User: The target is the HicB-like antitoxin of toxin-antitoxin system domain-containing protein from the Terrabacteria group.

Target sequence: MKLVYPAIFYTADEAFAVVVPDLPGCVSGGATLPEAIAMGEDAASGWVLGELEDGKAAPPASRIEDTHPDPEMGEGFVSLLSLDMDAYAAKYGSKSIRKNLTIPAWLNTFAEKKRQYEP

Starting minibinder: MLKVKFFLSVFKKQVDFALKFARKLLEKKIRENGYDPEEVEVSVTEIEIFISDDPDPISFTLELEIEKKQ

Folding the sequences together gives this model.
Amino acid sequence: MKLVYPAIFYTADEAFAVVVPDLPGCVSGGATLPEAIAMGEDAASGWVLGELEDGKAAPPASRIEDTHPDPEMGEGFVSLLSLDMDAYAAKYGSKSIRKNLTIPAWLNTFAEKKRQYEP
Amino acid sequence: MLKVKFFLSVFKKQVDFALKFARKLLEKKIRENGYDPEEVEVSVTEIEIFISDDPDPISFTLELEIEKKQ
Repeated sequence: MKLVYPAIFYTADEAFAVVVPDLPGCVSGGATLPEAIAMGEDAASGWVLGELEDGKAAPPASRIEDTHPDPEMGEGFVSLLSLDMDAYAAKYGSKSIRKNLTIPAWLNTFAEKKRQYEP
Repeated sequence: MLKVKFFLSVFKKQVDFALKFARKLLEKKIRENGYDPEEVEVSVTEIEIFISDDPDPISFTLELEIEKKQ
């Protein structure tokens, strides 16, 4: 099964953040554009795999011409991600390992009210 | 009550960058749902982390609940 989704690449100093609007909550990025593209495809594939394993269908893709960067998030551009779900499922469907790890610092900050001296 | 789920996949060196960006997305989502980000409490209800055998990307799911303070 092969899928294509439009993705928004937000540029920041020396890095790219990737958002896939048709896949809510799907976020990725990379230090270079080639890395950001590869990681965006990995993140979108993982997102979709999770839905398929829950017995849900992959969401329909929006048209690329209807996909636009949000100015509030910064400068960006739109491209396409190409997913090979059969290849992804074969690689990761049998190797998923879940571990409990320390909650990242930004999540602690979000769970508490913001303070001037955050660390 | 608002529920938000993120799925992130990045190389280890980019985790802090991706989480910072996800925080901006969360604040935007809070405002779009009629909440003030400074008047809500955010609770982490689930974290799942997926680690492959290779030195490859770290993938994780974050589930959050947002409630108005009071």

Reply: All structures and binding effects here are computed predictions, not measurements.

User: The first candidate is Phe7→Asp/Leu8→Tyr/Val44→Leu. Binder Phe7 pairs its backbone with target Gly25 and Val27 and rests against Ala43, Gly46 and Trp47. Binder Leu8 touches target Val27, while Val44 has no steady partner. How does affinity change?

Reply: It probably falls sharply, and no reliable bound structure emerges. Burying a charge in Phe7's nonpolar site is a plausible cause, though the swaps aren't separated.

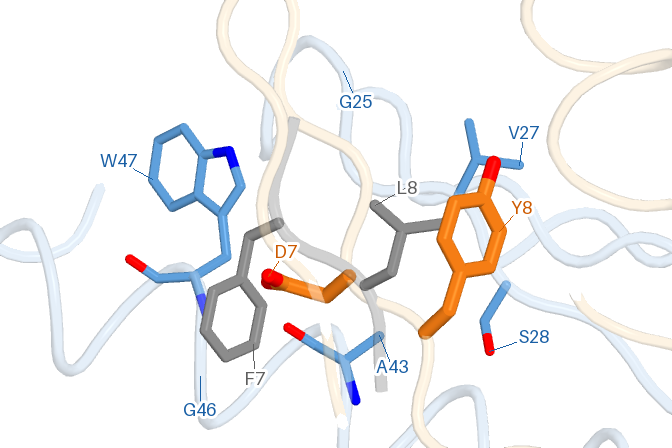
Phe7→Asp/Leu8→Tyr near target Val27, Ala43 and Trp47, with old side chains gray, new ones orange and target residues blue. Dashes in these pictures mark polar contacts in a single prediction; the discussion ignores those that don't recur across predictions.

User: True or false: Phe7→Leu/Arg23→Lys would favor binding. Arg23, on the binder's helix, touches target Trp106.

Reply: False; predicted binding weakens. Lys23 reaches target Trp106 and Phe110. Leu7 keeps the backbone pairing but loses target Gly46, so it may fill that site less well than a ring.

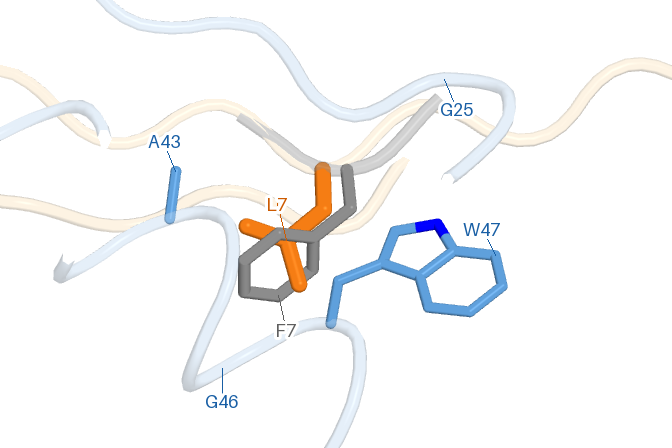
Phe7→Leu beside target Ala43, Gly46 and Trp47.

User: What is the expected effect of Leu8→Met/Lys24→Phe/Asp56→Phe? Binder Lys24 lies against target Met73, and binder loop residue Asp56 has no steady contact.

Reply: It is expected to diminish binding. Met8 and Phe24 keep the same partners, but the binder shifts and its Lys28 stops packing against target Asp70 and Met73. The new ring at 24 may crowd that patch.

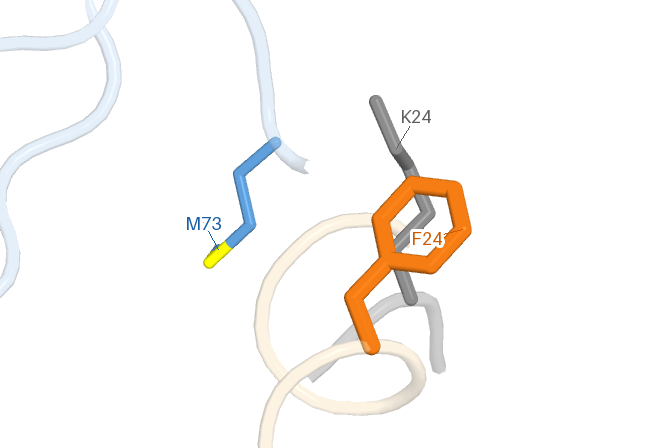
Lys24→Phe beside target Met73.

User: Binder Leu25 meets target Val19 and Met73, and binder Val42 grazes target Phe110 and Ala111. Does Leu25→Pro/Val42→Ile/Asp56→Gly make the binder less sticky?

Reply: Yes, far less in the prediction, with no dependable placement on the target. Proline lacks a backbone NH and probably disrupts the helix.

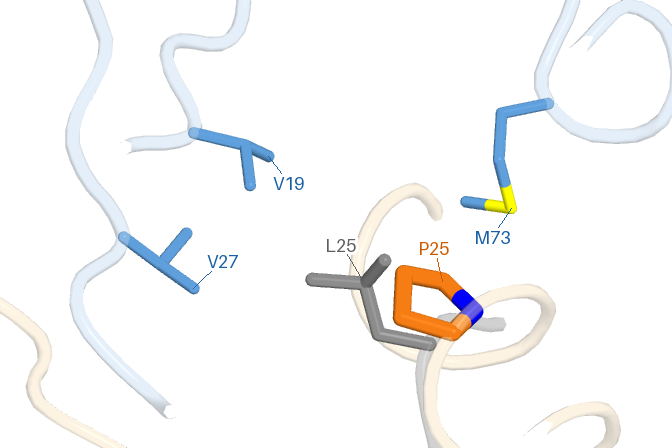
Leu25→Pro laid onto the earlier pose, near target Val19, Val27 and Met73.

User: On the binder's second strand, Ile47 touches target Ile103 and Glu48 forms a salt bridge with target Arg98. Imagine changing only Ile47→Phe/Glu48→Lys. How would affinity compare?

Reply: Predicted affinity is higher, making this the best design so far. Phe47 lies against target Asn100, Pro104 and Leu107, and Lys48 against target Ile97. The new packing may outweigh the lost salt bridge, but neither swap can be credited alone.

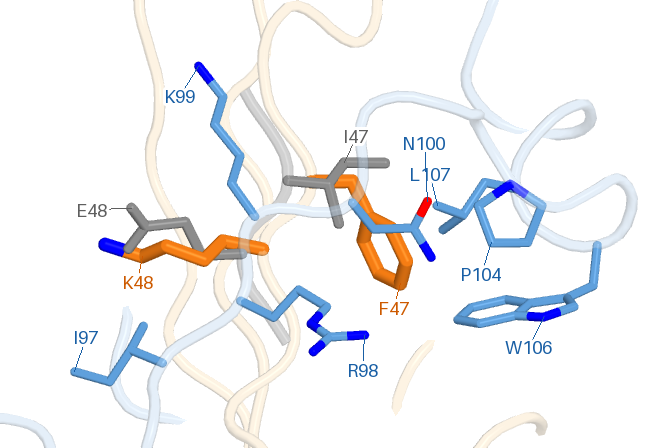
Ile47→Phe/Glu48→Lys among target Ile97, Arg98, Pro104 and Leu107.

User: Building on that, sort Val42→Ile/Ser52→Arg/Lys69→Arg as stronger, weaker or unchanged. Binder Val42 now touches target Phe110 and pairs backbones with Glu112. In the binder's loops, Ser52 touches target Lys95 and Lys69 has no steady partner.

Reply: Stronger, as modelled, and all three carry forward. Arg52 forms a salt bridge with target Asp42 and leans on Tyr92. That charge pairing is the likeliest contributor, since Ile42 only brushes the target and Arg69 stays free.

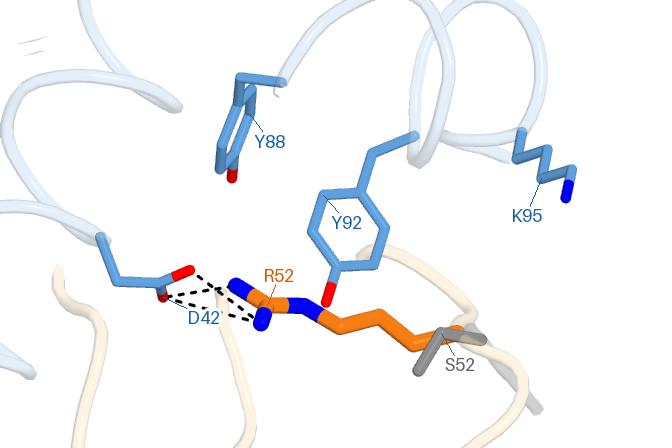
Ser52→Arg with target Asp42, Tyr88, Tyr92 and Lys95.

User: How does Lys5→Arg/Leu8→Met/Ala18→Leu change affinity? Binder Lys5 skims target Pro24 and Gly25. Leu8 touches target Val27, which Ala18 on the binder's helix hardly reaches.

Reply: It probably raises it, and this becomes the best design so far. Leu18 meets target Val27 and Ser28, Met8 keeps its partner, and binder Phe21 and Leu25 also close onto Val27. Filling this nonpolar gap may offset Arg5's approach to the like-charged target Arg98.

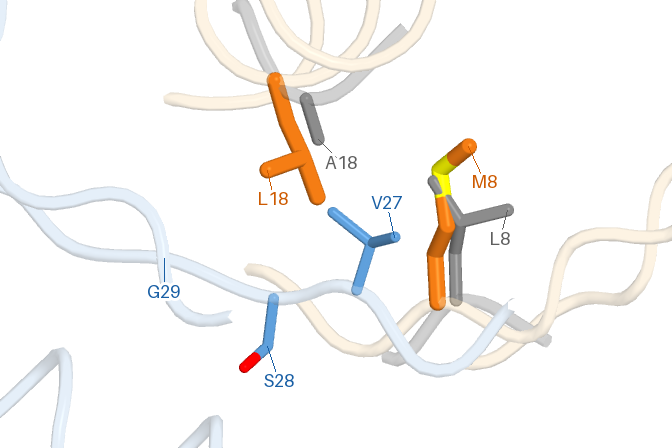
Leu8→Met/Ala18→Leu beside target Val27, Ser28 and Gly29.

User: True or false: Arg5→Glu/Asp16→Gly/Phe47→Leu would favor binding. Binder Arg5 sits near target Arg98, Asp16 has no steady partner, and Phe47 now covers target Leu101, Pro104 and Leu107.

Reply: False; predicted binding is about the same, so the swaps aren't kept. Glu5 removes the like-charge pairing without evident benefit. Leu47 retains target Pro104 and Leu107 and pairs backbones with Asn100, suggesting a ring is optional here.

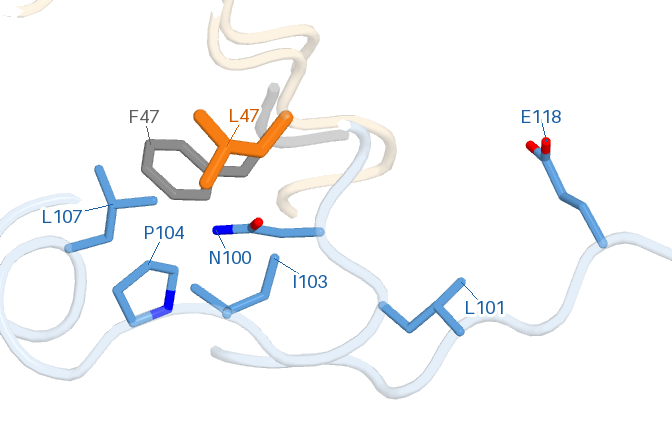
Phe47→Leu near target Asn100, Pro104 and Leu107.

User: What is the expected effect of Met8→Tyr/Ala22→Ser/Phe47→Asn? Binder Met8 touches target Val27, Ala22 grazes target Phe110, and Phe47 covers the same patch.

Reply: It is expected to diminish binding. Tyr8 still meets target Val27 and Ser22 brushes it, but binder Leu18 and Phe21 lose it. Asn47 loses target Pro104. Crowding at 8 or a polar group at 47 could be responsible.

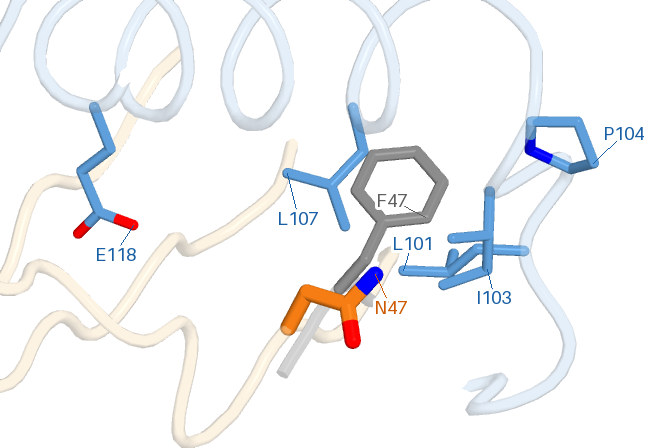
Phe47→Asn near target Leu101, Pro104 and Leu107.

User: Is Ala22→Arg/Leu25→Phe/Lys28→Ile less sticky? Along the binder's helix, Ala22 skims target Phe110, Leu25 touches target Val27 and Met73, and Lys28 forms a salt bridge with target Asp70.

Reply: Yes, it is predicted to be much less sticky. Phe25 meets target Val19 and Met73, Ile28 meets target Glu72 and Met73, and Arg22 hardly engages. The salt bridge disappears, as does binder Arg23's hydrogen bond to target Phe110. Lost charge pairing and added bulk may both hurt.

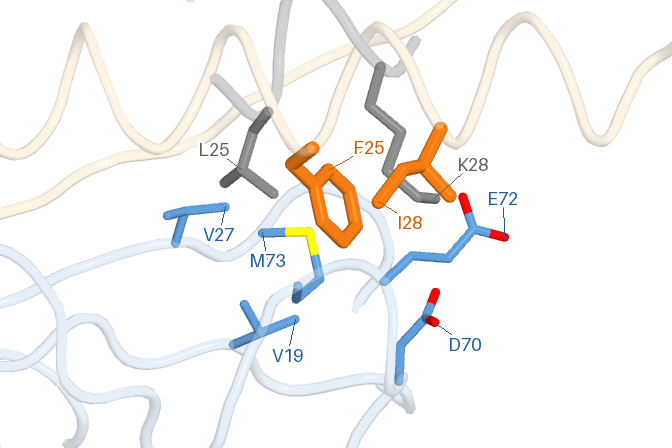
Leu25→Phe/Lys28→Ile with target Val19, Val27, Asp70, Glu72 and Met73.

User: Binder Phe6 rests on target Gly25 and Val27, Leu25 on target Val27 and Met73, and Leu26 on target Phe110. How would a version with Phe6→Tyr/Leu25→Tyr/Leu26→Asp compare?

Reply: Its computed affinity is lower. Tyr6 keeps its partners, Tyr25 trades target Val27 for Val19, and Asp26 loses contact. Aspartate probably suits target Phe110 poorly, and a ring at 25 may again fit badly.

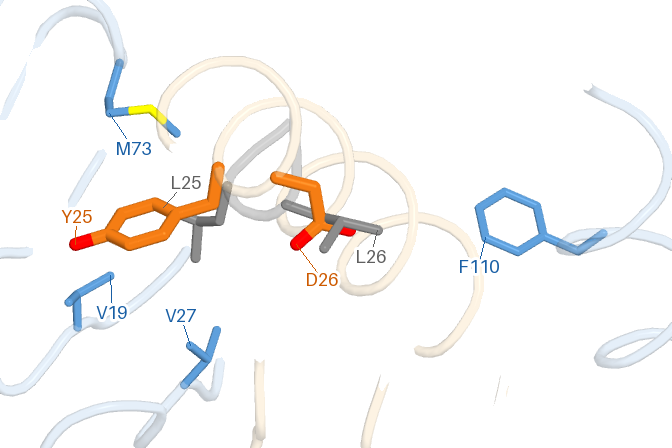
Leu25→Tyr/Leu26→Asp near target Val19, Val27, Met73 and Phe110.

User: Is Phe11→Tyr/Phe50→Tyr stronger, weaker or unchanged? Binder Phe11, in a loop, touches target Glu35 and Met39, and Phe50 touches target Arg98.

Reply: Essentially unchanged in the prediction, so neither is kept. Tyr11 holds both partners, while Tyr50 only brushes target Ile97. Both sites seem to tolerate a hydroxyl.

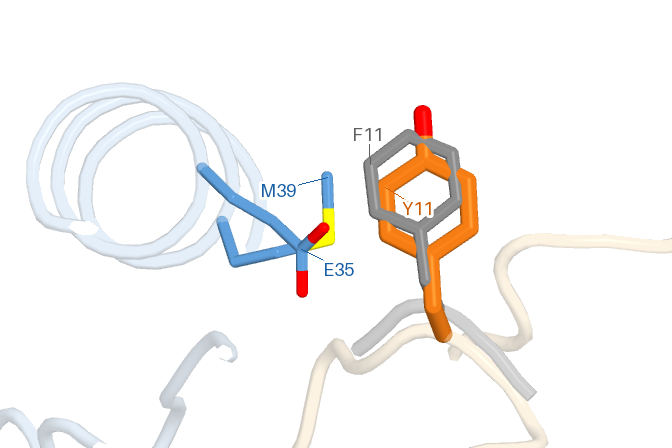
Phe11→Tyr beside target Glu35 and Met39.

User: How does Leu18→Ala/Ile51→Trp/Arg52→Phe change affinity? Binder Leu18 touches target Val27 and Ser28, Ile51 pairs backbones with target Ile97, and Arg52 engages target Asp42, Tyr88 and Tyr92.

Reply: It probably lowers it. Ala18 loses contact and Trp51 loses the backbone bond. Phe52 rests on target Tyr92 and Lys95 but cannot form a salt bridge. Any of these losses could contribute.

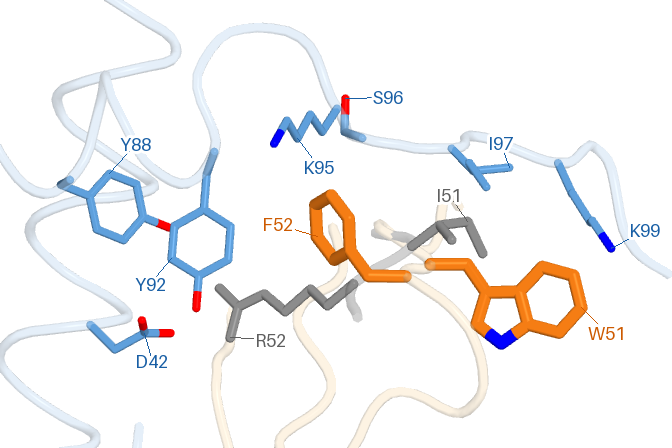
Ile51→Trp/Arg52→Phe among target Asp42, Tyr92, Lys95 and Ile97.

User: True or false: Phe17→Asn/Pro57→Ala would favor binding. Binder Phe17 covers target Ala12, Ala15, Phe16 and Ala17, and Pro57 touches target Met39.

Reply: False; modelled binding is roughly unaffected, and the swaps are dropped. Asn17 has no steady partner and Ala57 only grazes target Met39. The contacts don't explain why losing so much packing costs so little.

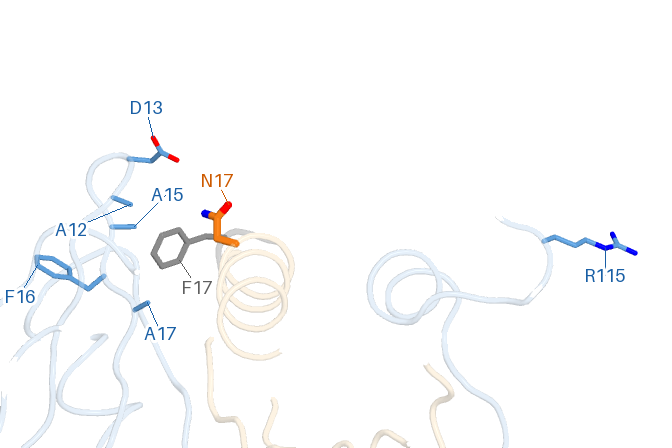
Phe17→Asn near target Ala12, Ala15, Phe16 and Ala17.

User: What should I expect from Val15→Ile/Phe47→Val/Arg52→Lys? Binder Val15 has no steady contact, Phe47 covers the target's Pro104 patch, and Arg52 pairs with target Asp42.

Reply: No appreciable effect on binding is expected, so the best design so far stands. Ile15 reaches target Trp106, Val47 retains target Pro104 and Leu107, and Lys52 reproduces arginine's contacts. Either positive side chain appears to serve.

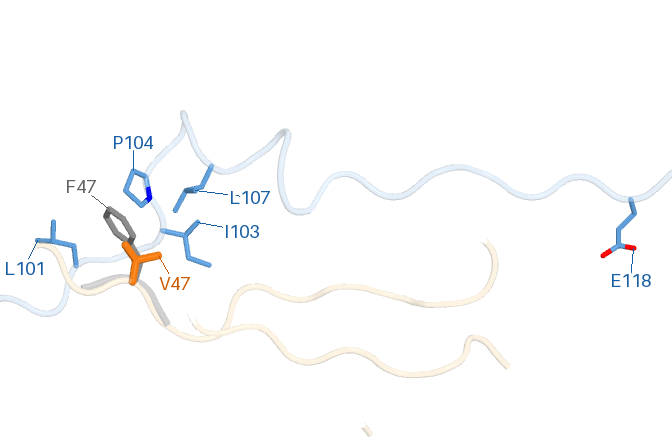
Phe47→Val beside target Leu101, Pro104 and Leu107.

User: Binder Ser9 hydrogen-bonds to target Asp42 and the backbone of Ala43, while Val15 is unengaged. Does Ser9→Leu/Val15→Ile make the binder less sticky?

Reply: No, it is predicted to be about equally sticky, and isn't adopted. Leu9 bonds through its backbone to target Val27 and Ser28 and nestles against Met39, Asp42 and Ala43. Ile15 again meets target Trp106. These gains may balance serine's lost bonds.

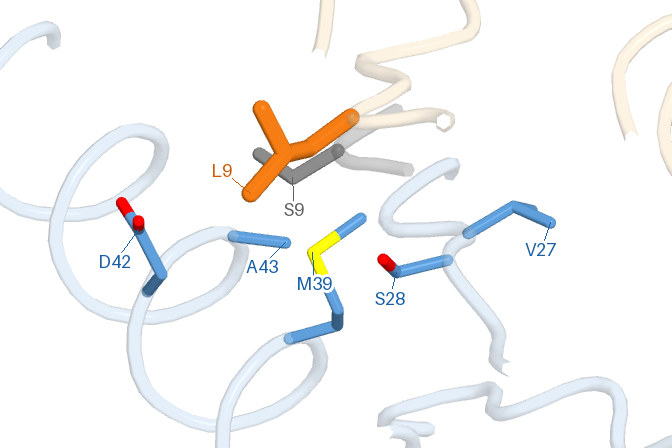
Ser9→Leu among target Val27, Ser28, Met39, Asp42 and Ala43.

User: Imagine only Phe11→Pro/Phe47→Val, removing the rings that touch target Met39 and Pro104, respectively. How would affinity compare?

Reply: Predicted affinity is comparable, so nothing carries forward. Pro11 still meets target Glu35 and Met39, and Val47 keeps target Pro104 and Leu107. This loop probably accommodates proline more easily than the helix does.

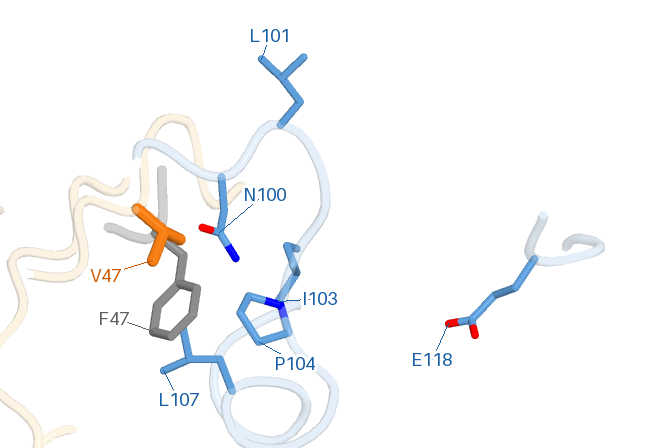
Phe47→Val near target Asn100, Pro104 and Leu107.

User: Sort Phe6→Gln/Phe21→Leu/Glu46→Met as stronger, weaker or unchanged. Binder Phe6 touches target Gly25 and Val27, Phe21 spans target Tyr10, Ala17, Val19, Val27 and Met73, and binder Glu46 has no steady partner.

Reply: Much weaker by prediction, with no trustworthy bound arrangement. Removing both rings probably undermines the nonpolar cluster around target Val27, though their separate roles are unresolved.

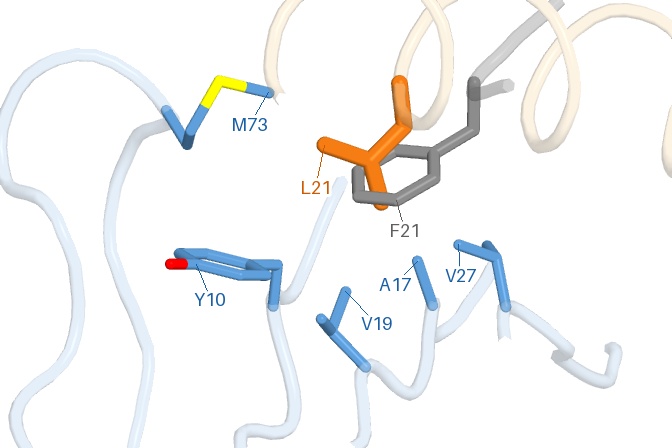
Phe21→Leu among target Tyr10, Ala17, Val19, Val27 and Met73.

User: Which design is best overall?

Reply: The one carrying Lys5→Arg/Leu8→Met/Ala18→Leu/Val42→Ile/Ile47→Phe/Glu48→Lys/Ser52→Arg/Lys69→Arg. It is predicted to bind far better than the start, with a confidently modelled interface.

Its sequence: MLKVRFFMSVFKKQVDFLLKFARKLLEKKIRENGYDPEEVEISVTEFKIFIRDDPDPISFTLELEIEKRQ

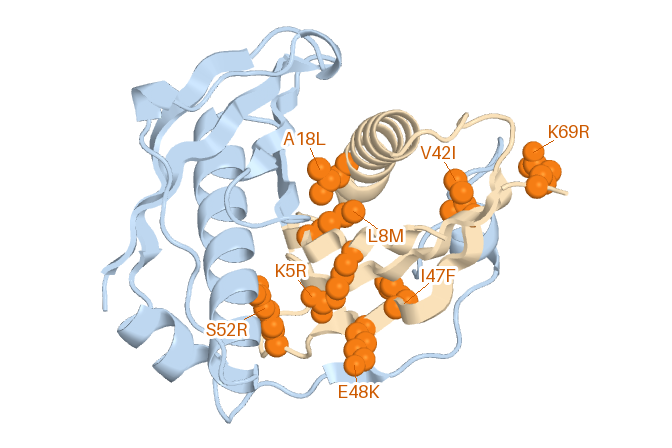
The whole final complex, with the target pale blue, the binder pale orange and side chains that differ from the start as orange spheres.

User: What does this target want from a binder?

Reply: The predictions favor a nonpolar cluster around target Val27, supplied by binder Phe6, Met8, Leu18, Phe21 and Leu25. Beside it, binder Phe7 pairs with the target's backbone and sets its ring against target Trp47. They also favor positive side chains at binder 28 and 52, facing target Asp70 and Asp42, and leucine at 26 against target Phe110. At binder 47, phenylalanine, leucine and valine all suit target Pro104 and Leu107. Binder positions 9, 11 and 17 appear more forgiving.

Because the swaps come in groups, individual roles remain inferences. With that caution, the predictions argue against proline within the helix, rings at 8 or 25, losing the rings at 6, 7 and 21, polar groups at 26 or 47, and removing the positive charge at 28 or 52.